# Fitting a minibinder to a SiaC family protein

The binder covers a face of the target built from β-strands and their bordering loops, where hydrophobic side chains lie among polar and charged ones. The target is a SiaC family regulatory phosphoprotein from Marinoscillum sp., possibly a single domain of it.

Target sequence: MSKNQFIEFNYKEGLNLVIISGSAFHSDELESEIIKAVKSHFSKHSRLSITFNFELVDALSGRQLMNCIDQLNKIIIEPSQKLCINWMTPPNDPLMTLGKRLKNNARFPFHILER

Starting binder, 77 residues: MKSKFDDDDEEYFGEIAKAFREIYRIIARALEKVKGNPEKREKAKKELRELFKEYYKDNLTEEELDLLLKIVFKMFD

The two are predicted to dock like this:
């Protein structure tokens, strides 16, 4: 019934780069982990690039990502807070459709990158 | 727009996205050529790491490059 879900947050202290990869199935903590990381990062730094490189995202996790974008819109309010999101997706894939929905909702730079 | 990027920000974030895409495409092509040969694949990965270290030395920190390479090579395992 449920598959093991594996989301990997690739981050190192002091870097302005986070890469989030794997497959998101019923990922209850995806939103909170991203928000926590972003808040922590901007407490010490001014620039952050987040790259999403998912293989699969189910509907529940997709809704959590949309909620995450909504929360990031509320959190990233200072001019000194420079957030950019890159969304990696194959062409003609459900991930492309999801990425476009997320991009339309984001009030910060959000780039869709075909791989 | 609530977040303002200056020209230096646009360059910084653009270089990260460009590097990820370039690295992905180069690794994909190189590892396809040696598909099915584990020894040649490991040699290619080693050579590509050295190539990318030199190519990106002025654009990415070693830590940023190491992170990008880790993720991209893992995609082709």

The binder meets this face with its N-terminal loop, helix 1 and helix 3. All structures and outcomes here are computed predictions, with no binding measurements behind them. Each round mutates the incumbent, meaning the best binder design so far, and is judged against it.

## Helix 1 beside the target's C-terminal strand

Problem: Round 1 makes F20N. The binder's Phe20, on helix 1, rests against target Ile19, Thr51 and Met88. What follows when a small amide replaces the ring?

Solution: The variant scores level with the incumbent and is not kept. Asn20 gives up target Ile19 and Met88 but hydrogen-bonds to Thr51, while binder Tyr24 picks up target Met88. New contacts like these may offset the lost packing.

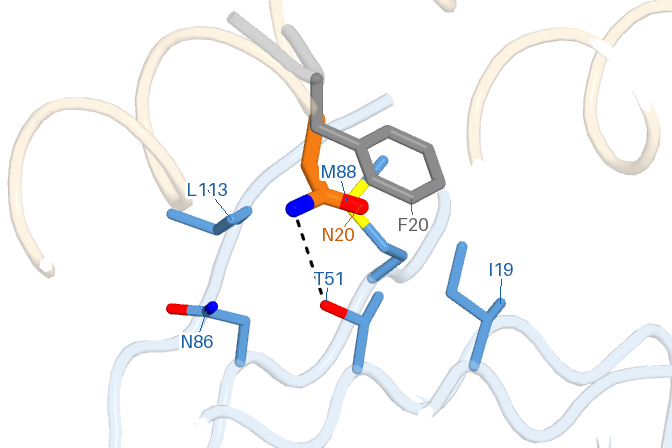
F20N beside target Ile19, Thr51 and Met88, with the old side chain gray, the new one orange and target residues blue. Each close-up shows one of several predicted models, with close polar atoms joined by dashes; the discussion ignores those that don't recur across predictions.

Problem: Round 2 tries R21Q. Binder Arg21, also on helix 1, only grazes target Leu113 and Glu114. How does a shorter, neutral side chain fare?

Solution: It is predicted to bind more tightly, and R21Q is carried forward. Gln21 lies against target Leu113 and hydrogen-bonds to the backbone of Glu114. Its amide probably sits at a better distance from this strand than arginine's tip does.

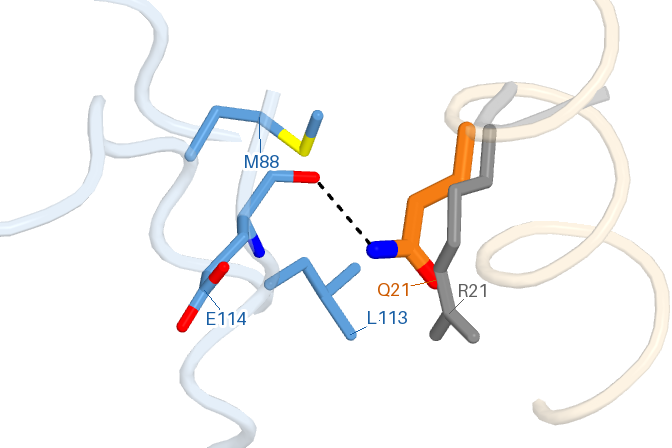
R21Q with target Met88, Leu113 and Glu114.

## Helices 1 and 3 across the sheet

Problem: Round 3 combines D6E, Q21R and L67M. Binder Asp6, in the N-terminal loop, brushes target Lys82. Binder Gln21 holds target Leu113 and Glu114, and Leu67 on helix 3 covers target Asn10, Leu17 and Ile19. What is the effect?

Solution: The design scores far below the incumbent, and its position on the target cannot be modelled reliably. Undoing R21Q probably contributes, but the mutations' shares cannot be separated.

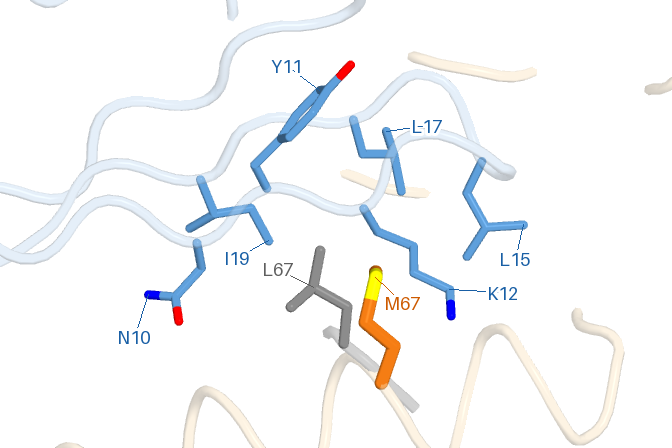
L67M with target Asn10, Leu17 and Ile19.

Problem: Round 4 makes Q21K, E63D and L67N. Binder Gln21 and Leu67 have the partners just described, and Glu63 on helix 3 forms a salt bridge with target Lys12. Where does this set land?

Solution: It is expected to hurt greatly and is dropped. Again no dependable bound arrangement emerges. Putting polar asparagine against the target's Leu17 and Ile19 is one plausible cost, and losing the Gln21 amide is another.

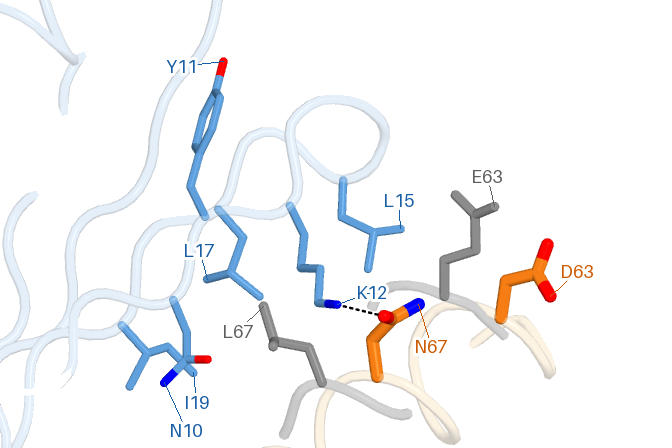
L67N and E63D with target Asn10, Lys12, Leu17 and Ile19.

Problem: Round 5 tests F13I. Binder Phe13, on helix 1, spans target Arg47, Leu48, Ser49, Lys82 and Cys84. How does a different hydrophobic residue compare?

Solution: Predicted binding is far weaker, so Phe13 stays. Ile13 reaches only target Ser49 and Cys84. The broad ring probably covers the hydrocarbon stems of Arg47 and Lys82 in a way that a short, branched side chain cannot.

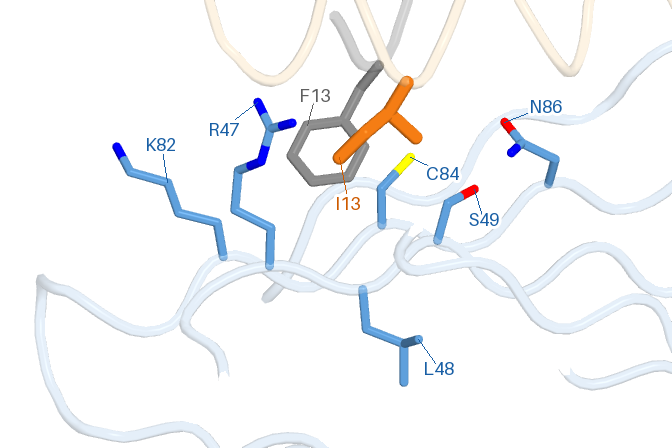
F13I with target Arg47, Ser49, Lys82 and Cys84.

Problem: Round 6 makes I71V. Binder Ile71, on helix 3, sits on target Asn10 and Ile19. What does removing one carbon do?

Solution: The variant scores above the incumbent and replaces it. Val71 keeps the same partners, and binder Leu67 now also reaches target Tyr11. The smaller side chain may let helix 3 settle more comfortably onto the sheet.

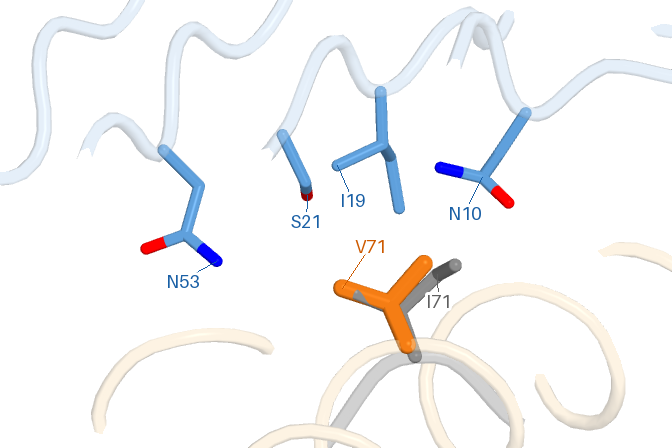
I71V with target Asn10, Ile19, Ser21 and Asn53.

## The supporting scaffold and the hydrophobic face

Problem: Round 7 brings N37D and L60Y in the binder's loops, plus R41M in helix 2. None of the original residues makes lasting contact with the target. How does the design respond?

Solution: It scores far below the incumbent and is discarded. The new residues also stay off the target, yet binder Gln21 trades target Leu113 for Met88, and helix 3 loses contacts with target Tyr11 and Leu17. Direct contacts do not explain this result, so an effect on the binder's own fold is possible.

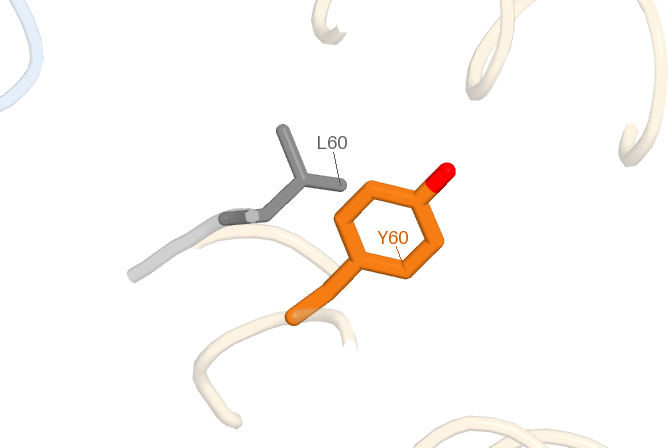
L60Y, with no target residue near enough to draw.

Problem: Round 8 applies F13I to the incumbent that now carries Val71. Binder Phe13 still spans target Arg47, Leu48, Ser49, Lys82 and Cys84. What happens in this background?

Solution: The mutation is again expected to hurt greatly and is rejected. Ile13 retains only target Cys84, and binder Phe5 and Tyr12 lose contacts too. The repeat supports the idea that this site needs the ring's size and shape.

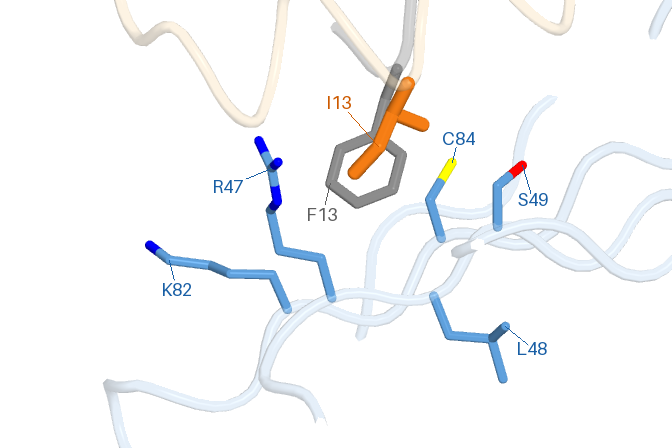
F13I with target Arg47, Leu48, Ser49, Lys82 and Cys84.

Problem: Round 9 joins Y12F, F20I and V72F. Binder Tyr12, on helix 1, leans on target Arg47, and binder Phe20 now covers target Ile19, Thr51, Asn53 and Met88. Val72 on helix 3 has no regular target partner. What is the net result?

Solution: Predicted binding is about unchanged, and the incumbent stays. Phe12 keeps target Arg47, Ile20 keeps Thr51 and Met88, and Phe72 reaches Met88. Added bulk at position 72 may balance the loss at 20, though no mutation is isolated.

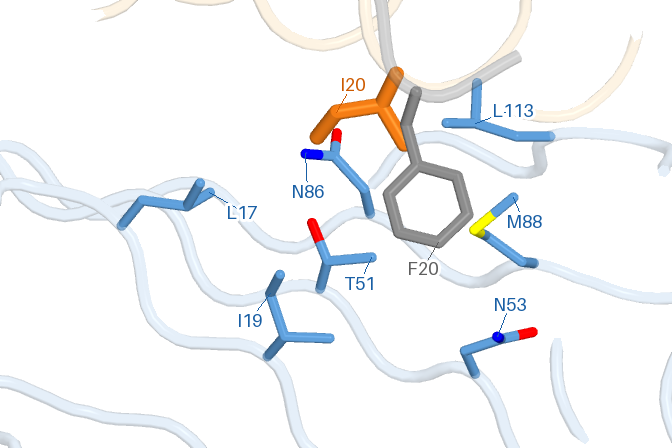
F20I with target Ile19, Thr51, Asn53 and Met88.

Problem: Round 10 makes E47A. Binder Glu47, on helix 2, has no persistent contact with the target. What comes of removing its charge?

Solution: The variant scores about the same and is not adopted. Ala47 is equally uninvolved in the interface, and alanine suits helices, so the fold probably changes little.

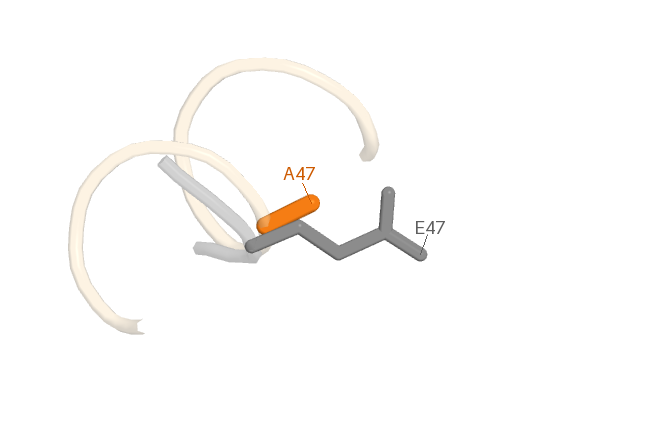
E47A, with no target residue close enough to show.

Problem: Round 11 combines F13Q, L67F and L68I. Binder Phe13 fills its site around target Arg47 and Cys84. On helix 3, Leu67 touches target Asn10, Tyr11, Leu17 and Ile19, and binder Leu68 shares the last two. How does the combination score?

Solution: It falls below the incumbent and is set aside. The binder shifts: Gln13 only skims target Cys84, Ile68 loses steady contact, and binder Phe5 loses its partners. Phe67 adds target Lys12 and Leu15. Given the F13I results, losing the ring at position 13 is a likely but unproven cause.

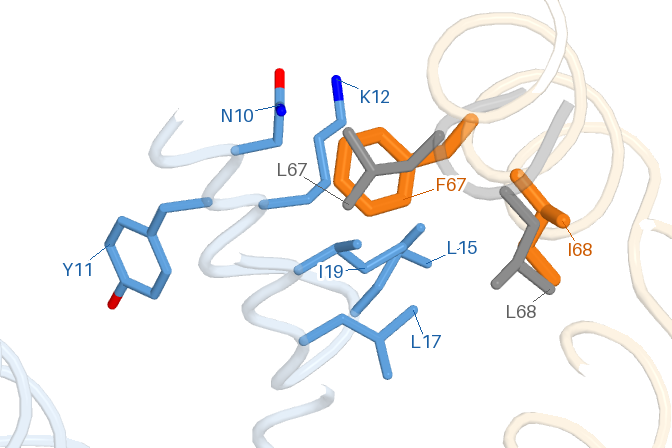
L67F and L68I with target Lys12, Leu15, Leu17 and Ile19.

## The binder's N-terminal loop

Problem: Round 12 tries K4Q. Binder Lys4 lies against target Pro79 and hydrogen-bonds to the backbone of Gln81. How does a neutral residue do here?

Solution: It is expected neither to help nor to hurt, and Lys4 remains. Gln4 still meets target Pro79 and makes a backbone hydrogen bond with Lys82, suggesting that the positive charge matters little.

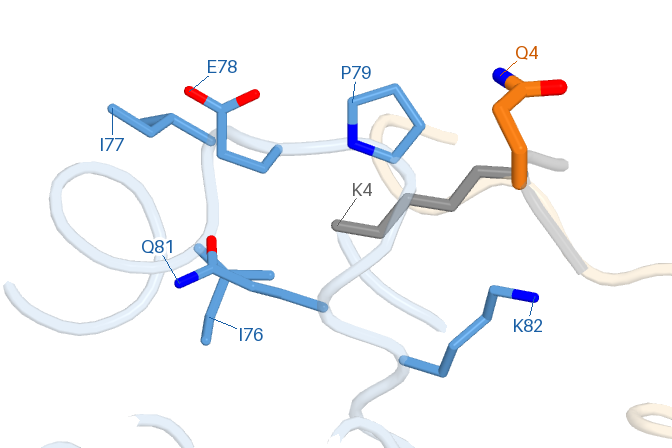
K4Q with target Pro79, Gln81 and Lys82.

Problem: Round 13 makes F5M. Binder Phe5 nestles against target Lys82, Cys84 and Pro109. What happens when a flexible chain replaces this ring?

Solution: The two designs score alike, so Phe5 is retained. Met5 keeps target Lys82 and Pro109 but misses Cys84. Methionine seems to supply enough hydrophobic surface here.

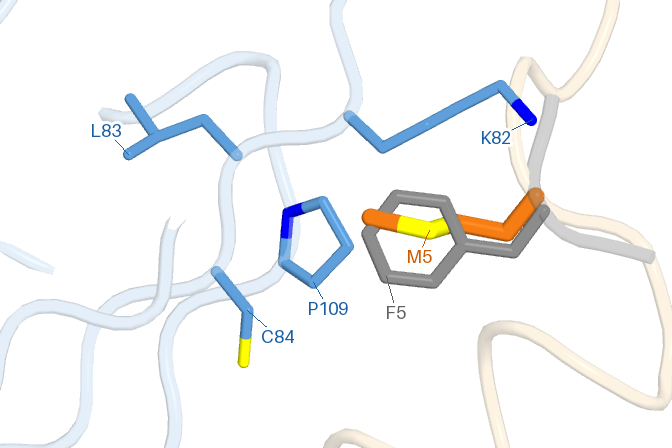
F5M with target Lys82, Cys84 and Pro109.

## The target's N-terminal strands and central sheet

Problem: Round 14 brings Y12I, Q21N and L67Y. Binder Tyr12 rests on target Arg47, binder Gln21 on target Leu113 and Glu114, and binder Leu67 on target Asn10, Tyr11, Leu17 and Ile19. What is predicted?

Solution: The design is predicted to bind far more weakly and is dropped. With the binder displaced, Ile12 scarcely reaches target Arg47, although Asn21 keeps the bond to Glu114. Tyr67 hydrogen-bonds to the backbone of target Asn10 and lies on Lys12, Leu15 and Leu17. Its bulk may drive the shift, but the other mutations could contribute.

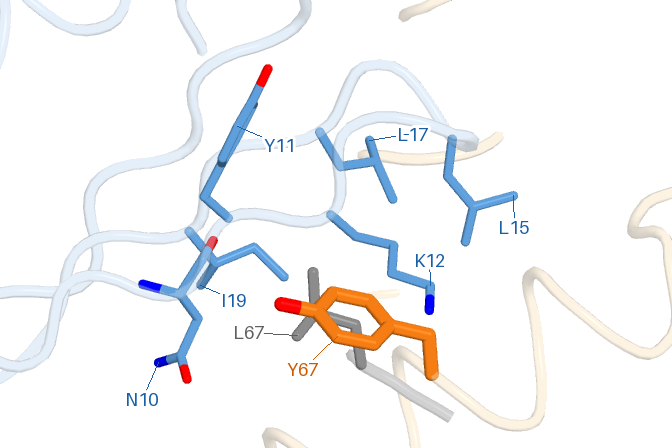
L67Y with target Asn10, Lys12, Leu15 and Leu17.

Problem: Round 15 makes K4M, F20W and E64Q. Binder Lys4 meets target Pro79 and Gln81, binder Phe20 covers target Ile19, Thr51, Asn53 and Met88, and Glu64 on helix 3 touches target Leu15. How does this set compare?

Solution: It scores far below the incumbent, which stays, and yields no trustworthy placement on the target. Since smaller residues are tolerated at position 20, tryptophan may be too large, though it is not tested alone.

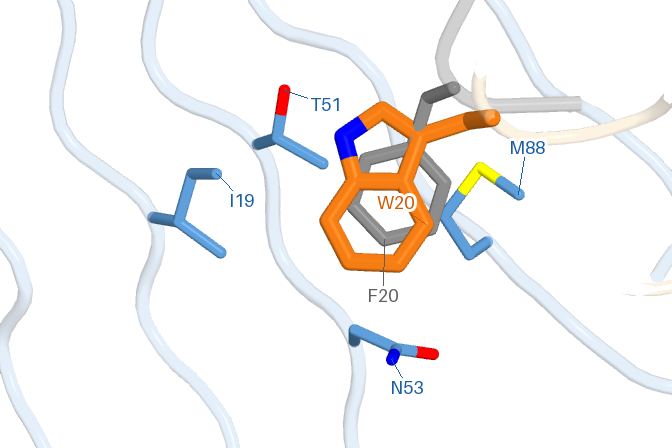
F20W with target Ile19, Thr51, Asn53 and Met88.

Problem: Round 16 joins Y12F, F20I and L68I. Binder Tyr12 touches target Arg47, binder Phe20 the patch around target Thr51, and binder Leu68 target Leu17 and Ile19. Where does the design land?

Solution: It is predicted to bind more tightly and becomes the incumbent. Phe12 moves to target Asn16, Ile20 holds Thr51 and Met88, and Ile68 holds Leu17. Binder Ile16, Ala17 and Tyr24 gain target Leu17, Leu113 and Met88 respectively, while binder Leu67 loses target Ile19. Helix 1 may be seated more snugly. Y12F and F20I gave no gain alongside V72F, so the benefit seems to depend on adding L68I, omitting V72F, or both.

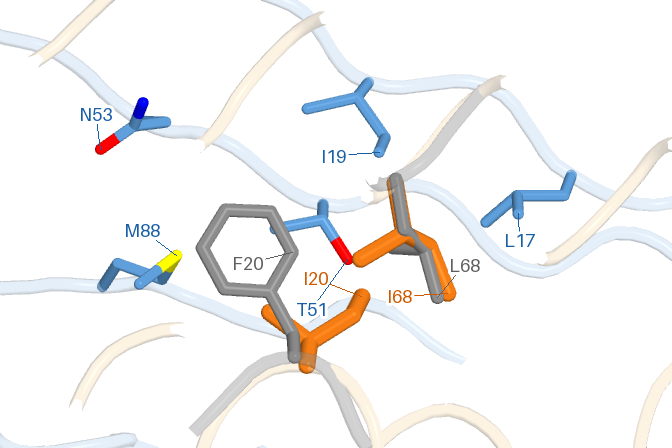
F20I and L68I with target Leu17, Ile19, Thr51 and Met88.

Problem: Round 17 tests K70N. Binder Lys70, on helix 3, makes only glancing contact with target Glu8 and Asn10. What does asparagine change?

Solution: Expected binding hardly moves, and Lys70 stays. Asn70 has no lasting target contact, which suggests that the lysine's light touch adds little.

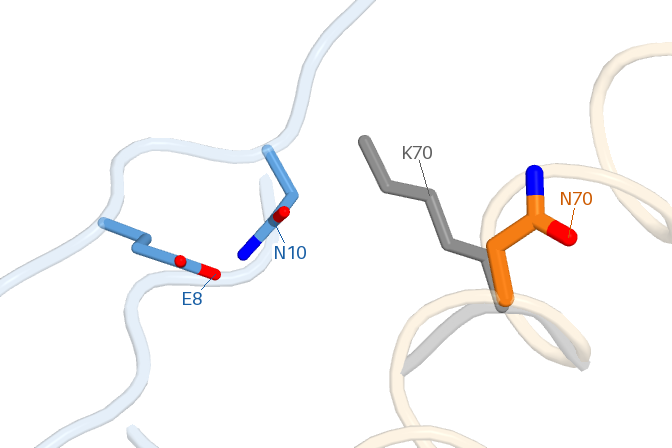
K70N with target Glu8 and Asn10.

## The whole interface

The best design comes from round 16 and carries Y12F, F20I, R21Q, L68I and I71V. It scores far above the starting binder, and its interface is modelled with confidence.

Final sequence: MKSKFDDDDEEFFGEIAKAIQEIYRIIARALEKVKGNPEKREKAKKELRELFKEYYKDNLTEEELDLILKVVFKMFD

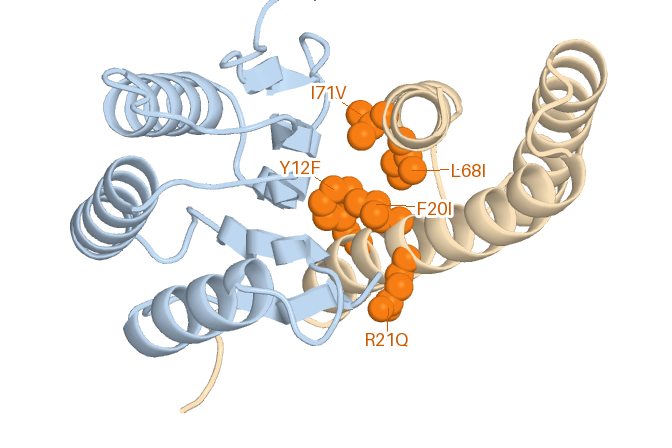
The final complex, with the target pale blue, the binder pale orange and side chains that differ from the start as orange spheres.

On binder helix 1, the predictions favor phenylalanine at position 13, spanning the target from Arg47 to Cys84, and glutamine at 21, bonding to the backbone of target Glu114. On helix 3, they favor a compact valine at 71 over target Asn10 and Ile19. They also favor leucine at 67, although its replacements all came with other mutations. Binder Phe12, Ile20 and Ile68 are favored as a set.

Salt bridges border this modelled core: binder Asp9 with target Arg47 and Lys82, binder Glu63 with target Lys12, and binder Lys74 with target Glu8. None is tested alone. Binder positions 4, 5, 47 and 70 tolerate the single mutations tried.

The predictions argue most clearly against removing the ring at position 13. More tentatively, they argue against tryptophan at 20, against replacing Leu67, and against assuming that residues away from the interface can be changed freely.